# Substitutions in a nanobody against 5-formyltetrahydrofolate cyclo-ligase

The target is a bacterial 5-formyltetrahydrofolate cyclo-ligase, an enzyme of folate metabolism.

Target sequence: MDKAEARRTALAARDEAHDPERDRFAQARLRTALAPLAGRPIAGFLPIGTEIDPLPIMAELATEGPVGVPITPSLGHPLSFRAWTPETPLIDGKFGTRWPAEGDEVVPEVLIVPLVGFDRAGNRLGYGGGFYDRTLEALRAVRPTVAVGYAYAAQELEELPLEPTDQPLDAIVTEAETLRFT

The binding site consists mostly of loops, and the binder is a 123-residue nanobody.

Starting sequence: EVQLVESGGGLVQPGGSLRLSCAASGFTFSSYIMSWVRQAPGKGLEWVAILSRDGSDKDYVDSVKGRFTISRDNAKKSLYLQMNSLRAEDTAVYYCARALLKPTLPRLILDVRGQGTLVTVSS

Predicted starting complex, target first:
Amino acid sequence: MDKAEARRTALAARDEAHDPERDRFAQARLRTALAPLAGRPIAGFLPIGTEIDPLPIMAELATEGPVGVPITPSLGHPLSFRAWTPETPLIDGKFGTRWPAEGDEVVPEVLIVPLVGFDRAGNRLGYGGGFYDRTLEALRAVRPTVAVGYAYAAQELEELPLEPTDQPLDAIVTEAETLRFT
Amino acid sequence: EVQLVESGGGLVQPGGSLRLSCAASGFTFSSYIMSWVRQAPGKGLEWVAILSRDGSDKDYVDSVKGRFTISRDNAKKSLYLQMNSLRAEDTAVYYCARALLKPTLPRLILDVRGQGTLVTVSS
Repeated sequence: MDKAEARRTALAARDEAHDPERDRFAQARLRTALAPLAGRPIAGFLPIGTEIDPLPIMAELATEGPVGVPITPSLGHPLSFRAWTPETPLIDGKFGTRWPAEGDEVVPEVLIVPLVGFDRAGNRLGYGGGFYDRTLEALRAVRPTVAVGYAYAAQELEELPLEPTDQPLDAIVTEAETLRFT
Repeated sequence: EVQLVESGGGLVQPGGSLRLSCAASGFTFSSYIMSWVRQAPGKGLEWVAILSRDGSDKDYVDSVKGRFTISRDNAKKSLYLQMNSLRAEDTAVYYCARALLKPTLPRLILDVRGQGTLVTVSS
């Protein structure tokens, strides 16, 4: 299975799994997984389409330390993150992105990583832009950086096509379980 | 059936220019963000340029900024890449790609379907 076919399969499974009750179960697991890391700079994401929703947990974490979300990226560069709370105004960016108009840069030590697919070895299938791989590589070159994949259980694939530049996850949280790889 | 057919590659000296074309069919071209990606010998795919549905937003990888220009003609269902001041490191097979999903960077999925067009930059 090549990457394009794997992405289509996993996204179809995500669309079927997309459900507020699964979100609530996954959020409870995410809260537990991130509790020991509360207060550290954490990057979350603003969910798009049928992506699993991390926002309630990001809101809780924002009361304990800096939480950032991606700002409009440039091709071939790592992501940058800007401070976010539930009250933060968002503006429209390039290519339909939305991000905070103002706020401090957040350099995360922990990232909640959106993904298209994953396997039980901690590998992930991203959206194909390489932004999180470059971001994790750059951050990990400077300090220990924890990557927590966040997805529906249905997005699991038996085998993922891997590339040398792929950055591994430390854990994966779904509505059904928490997988840890360290 | 969705088709993307690349053309315009060839052998060129350093400093030269080429214009790549991509003919699209089997989908509503004007509804998709479009991109050029390339694969150098022995390397993975590299995202080169991206262009919004109406052509108003564009971005490039740093190594080609100021030298390459992405454009589209929605009436002709065509995507273009004007490549100027070519360098040896631009040698690659170039592929046209469309976004499969709702388009936000970094969450675009690029659908690479064609055989590509080879660009060789050599003295």

The target's site includes aromatic F95, Y127 and F131, nonpolar I48, P73 and L75, and charged E51 and K94. Numbering runs sequentially along each chain and follows no antibody scheme.

All structures and effects on binding are computed, not measured. Each variant carries substitutions in the binder and is compared with its parent sequence, the best design so far.

## K58I and K102Q

The binder receives K58I and K102Q, and the predicted outcome is improved binding. In CDR2, K58 only grazes target K94 and F95, whereas I58 forms a backbone hydrogen bond to K94. In CDR3, Q102 gains a light contact with target I48. Removing a positive charge near target K94 may help the backbones meet, but neither substitution is tested alone. Both are carried forward.

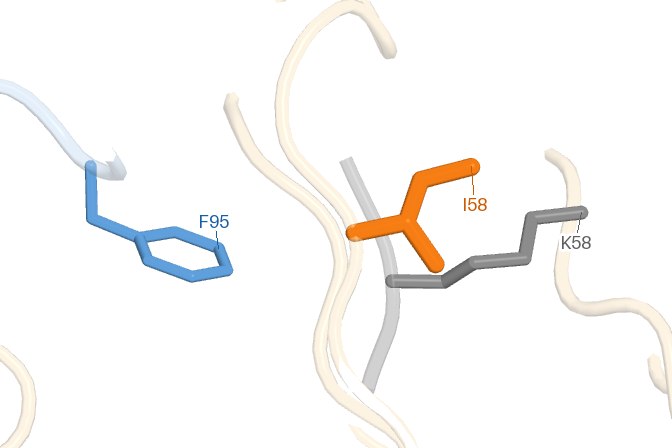
K58I beside target F95, with the old side chain gray, the new one orange and the target blue. These views use one predicted model apiece and draw its polar contacts as dashes; the description keeps to bonds found in a majority of the models.

## S52D, L105W and L108P

Together, S52D, L105W and L108P are predicted to reduce binding sharply. Binder L105 rests against target P73 and F131, and tryptophan extends its reach to L75, F95 and T97. Binder D52 keeps the serine's contact with target F95, while P108 remains peripheral. Wider contact need not mean better fit: the bulky indole, a charge against an aromatic ring or a proline-constrained loop could each be costly.

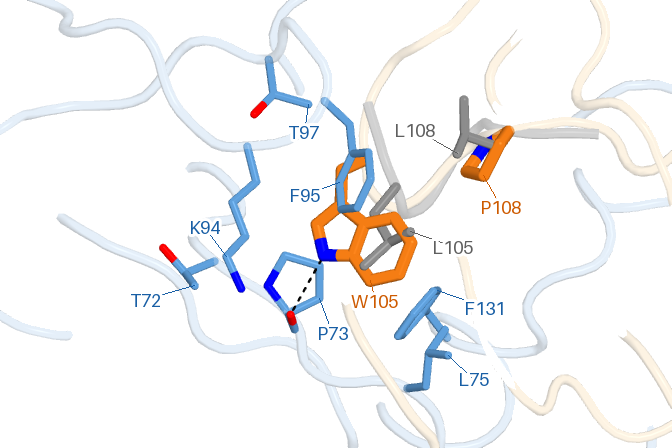
L105W and L108P with target residues including P73, F95 and F131.

## R107G

With R107G, modelled binding gets much worse. The CDR3 arginine forms a salt bridge with target E51, hydrogen-bonds to the backbone of target L46 and lies against target I48 and Y127. Glycine retains only a faint touch on Y127. This single substitution isolates the arginine, whose value probably comes from combining reach, charge and hydrogen bonding.

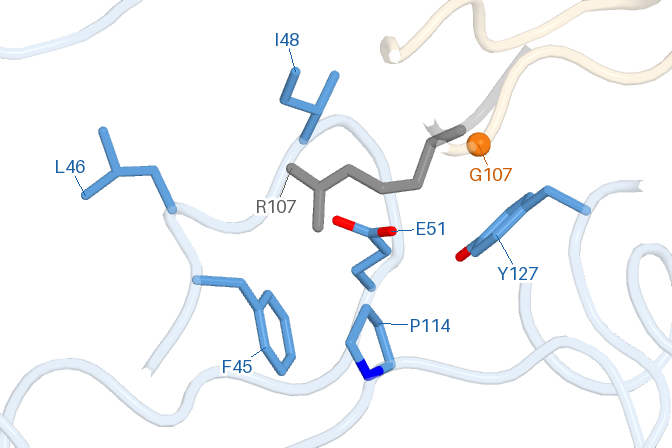
R107G with target residues including L46, I48, E51 and Y127.

## I50V, T104P and R107H

Predicted affinity for the I50V, T104P and R107H variant goes down. Binder V50 still meets target L75 and F95, and binder P104 keeps target I48 and T97 while adding G96. H107 hydrogen-bonds to target E51, but the salt bridge and the bond to target L46 disappear. The shorter, mostly neutral histidine is a plausible cause, though the other substitutions may contribute.

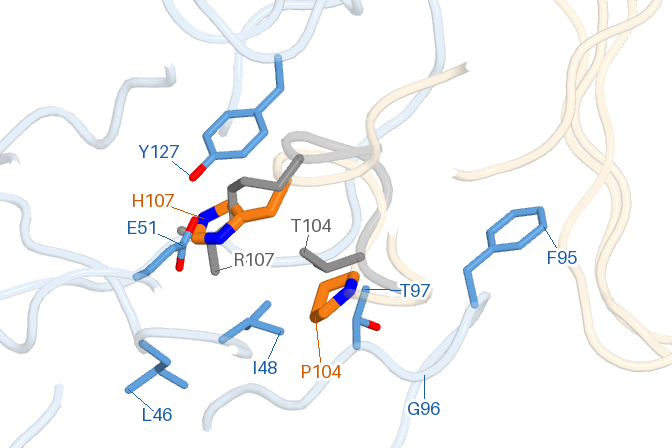
R107H and T104P with target residues including L46, E51 and T97.

## L51D, L101P and R107K

The combination of L51D, L101P and R107K is expected to weaken the complex greatly. Lysine preserves both the salt bridge to target E51 and the bond to target L46. Binder D51 loses a marginal contact with target F95, and binder P101 loses target L11. These modest changes do not readily explain so large a decline.

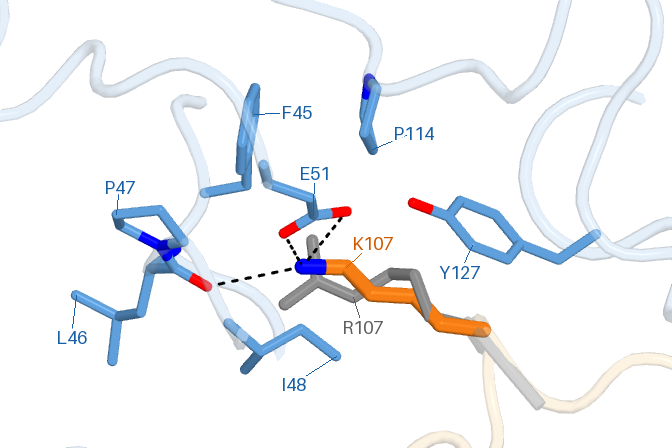
R107K with target residues including L46, E51 and Y127.

## D59V, L105A and R107F

The substitutions are D59V, L105A and R107F, and the computed outcome is a steep decline. In the parent sequence, D59 hydrogen-bonds to the backbone of target L75, L105 meets target P73 and F131, and R107 pairs with target E51. The variant cannot be placed reliably on the target, so its contacts are unknown. Losing polar anchors and nonpolar bulk together may remove too much support.

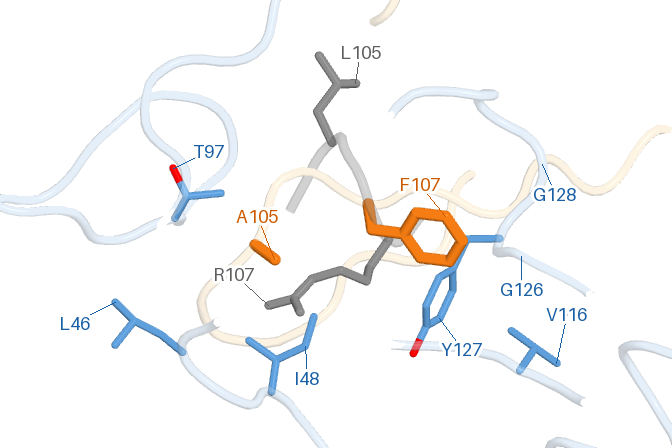
R107F and L105A laid onto the parent's pose, near target L46, I48, T97 and Y127.

## L51E, I58E and R107A

For L51E, I58E and R107A, the prediction is greatly reduced binding. The parent's L51 brushes target F95 and its I58 bonds to target K94, but the variant's placement is too uncertain for comparison. Alanine cannot supply the arginine's salt bridge, so the result is consistent with R107G. The glutamates' share is unresolved.

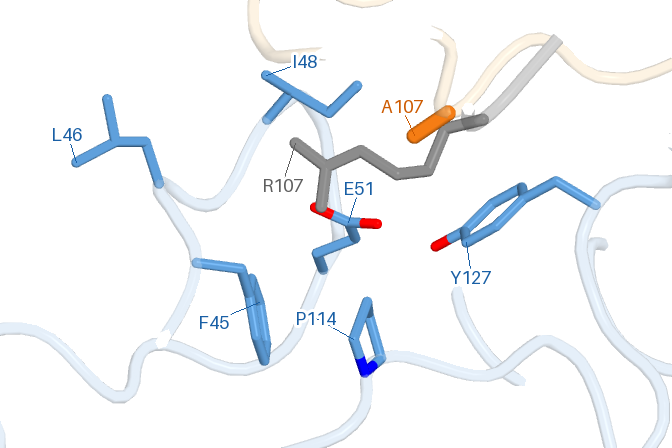
R107A with target residues including L46, E51 and Y127.

## D59Y

When it comes to D59Y, predicted binding gets worse. Tyrosine keeps the aspartate's contacts with target L75 and F95 and adds T72 and K94, but gives up the hydrogen bond to the L75 backbone. That well-placed polar bond appears to be worth more than the extra surface.

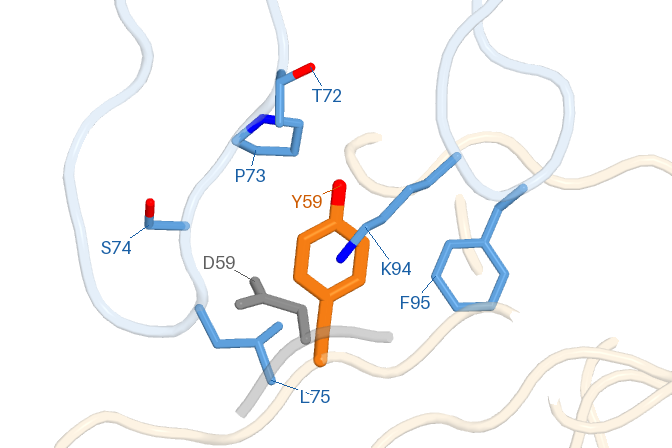
D59Y with target residues including T72, L75, K94 and F95.

## L51R and T104S

Predicted affinity for the L51R and T104S variant stays about the same. Binder R51, like leucine, only skims target F95. Serine lacks threonine's methyl group and touches target I48 and T97 more lightly. Both positions seem to tolerate some change, and the parent sequence is retained.

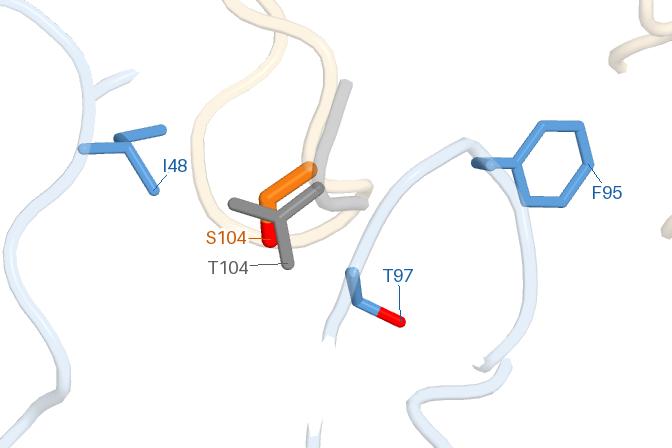
T104S with target I48, F95 and T97.

## P103E, L105G and L108H

P103E, L105G and L108H are together expected to weaken the complex. Glycine gives up the leucine's packing against target P73 and F131, leaving faint contacts with T72 and T97. Binder E103 stays peripheral, while H108 settles against target F95. Lost nonpolar packing is a reasonable explanation, though it is not isolated here.

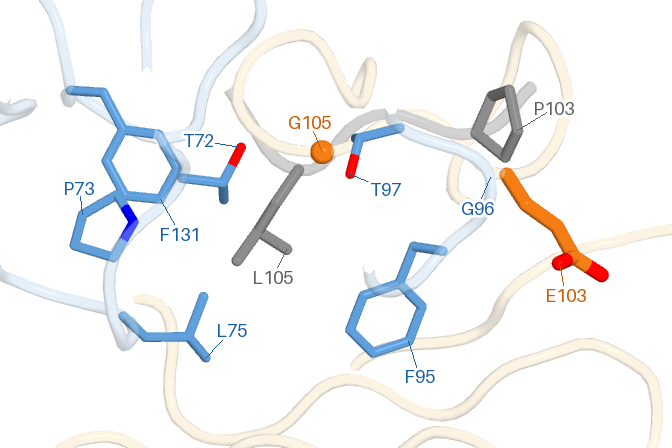
L105G and P103E with target residues including P73, F95 and F131.

## D57V

A single change, D57V, brings a large decline in computed binding. Both side chains lie against target K94 and F95, but only aspartate hydrogen-bonds to the F95 backbone. Binder W47 also loses contact with target G128. As at binder position 59, nonpolar contact seems a poor replacement for a bond to the target's backbone.

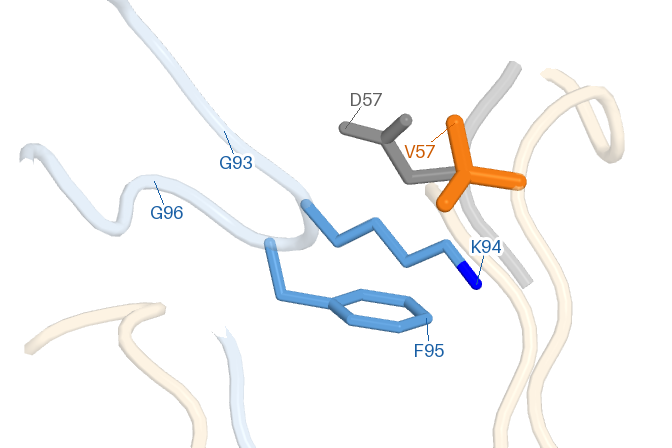
D57V with target G93, K94, F95 and G96.

## L51K, L101P and L108M

The set L51K, L101P and L108M is predicted to enhance binding. Binder K51 still grazes target F95, P101 loses target L11, and M108 lightly touches target F95 as well as Y127. Binder R107 gains contact with target P114. These shifts do not clearly explain the gain. L101P also appears in a much poorer variant above, which shows why a group's result cannot be assigned to each member. All three substitutions enter the parent sequence.

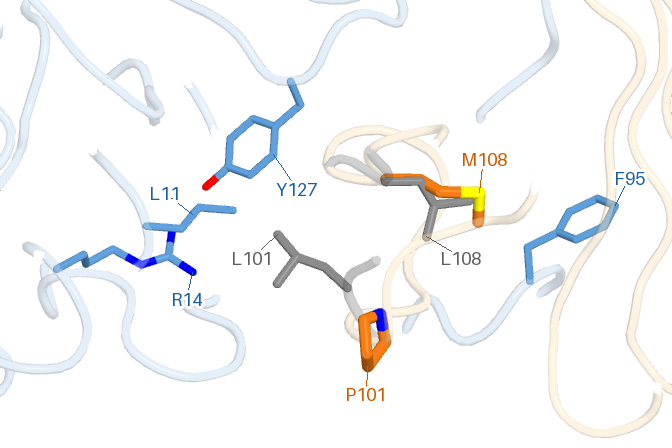
L108M and L101P with target L11, R14, F95 and Y127.

## I33V and M108W

With I33V and M108W, modelled binding gets much worse. In CDR1, the shorter valine loosens the contact with target F95, while W108 presses against that ring and leaves target Y127. Binder W47 loses its hydrogen bond to the backbone of target G128, and binder P106 loses target F131. The new tryptophan may displace neighbouring contacts, and the smaller valine may add to the cost.

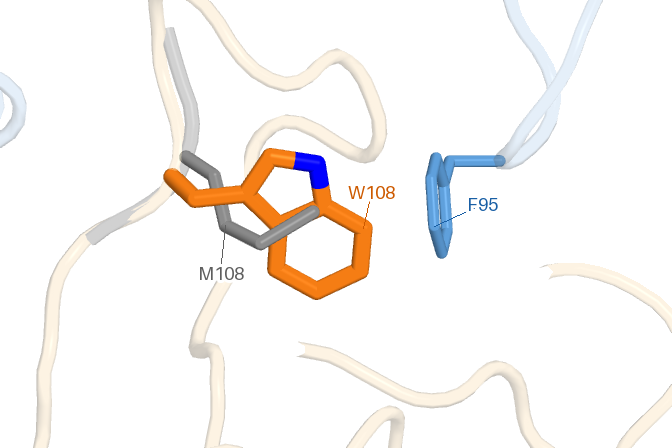
M108W beside target F95.

## P103S

Predicted affinity for the P103S variant goes up. Proline lightly touches target F95 and G96, whereas serine brushes target I48. Such faint contacts explain little, but releasing proline's backbone constraint may let CDR3 settle more favorably. P103S is carried forward.

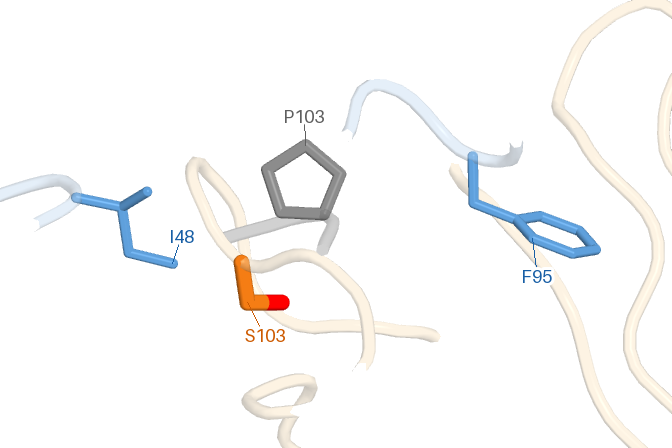
P103S with target I48 and F95.

## I33M

I33M is expected to weaken the complex. Both residues sit against target F95, so the contacts alone give no reason. Branched isoleucine may fit the ring better than flexible methionine, while reaching further than valine.

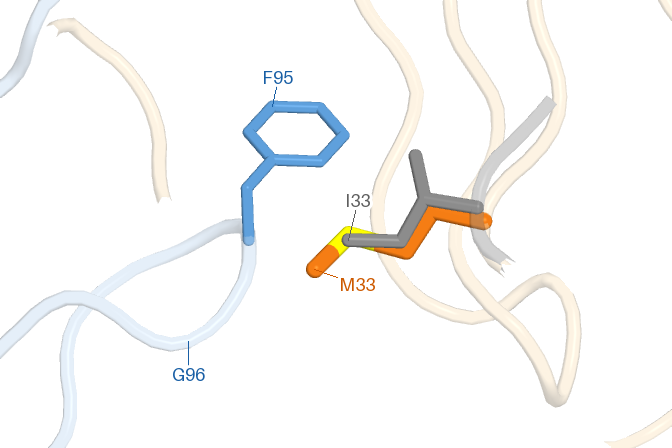
I33M with target F95 and G96.

## The resulting design

The best design overall carries L51K, K58I, L101P, K102Q, P103S and L108M. It is predicted to bind far better than the starting sequence, with a confidently modelled interface.

Final sequence: EVQLVESGGGLVQPGGSLRLSCAASGFTFSSYIMSWVRQAPGKGLEWVAIKSRDGSDIDYVDSVKGRFTISRDNAKKSLYLQMNSLRAEDTAVYYCARALPQSTLPRMILDVRGQGTLVTVSS

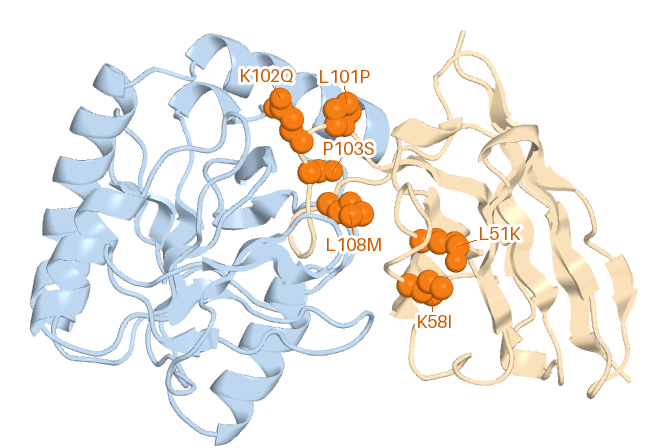
The whole final complex, with the target pale blue, the binder pale orange and side chains that differ from the start as orange spheres.

## What this target wants from a binder

In CDR3, the predictions favor arginine at 107, reaching target E51 and the L46 backbone, and a medium-sized nonpolar residue at 105, joining binder P106 against target P73 and F131. In CDR2, they favor aspartates at 57 and 59, bonded to the backbones of target F95 and L75. Isoleucine is preferred at binder position 33, against target F95. Framework W47 and D62 also contact the target, but are never varied.

The predicted gains come from peripheral binder positions 51, 58, 101 to 103 and 108, with only P103S tested alone. The predictions argue against replacing R107 or trading the aspartates' hydrogen bonds for nonpolar contact. More tentatively, since these changes come in groups, they disfavor acidic residues at binder position 51, very small residues at 105, and tryptophan at 105 or 108.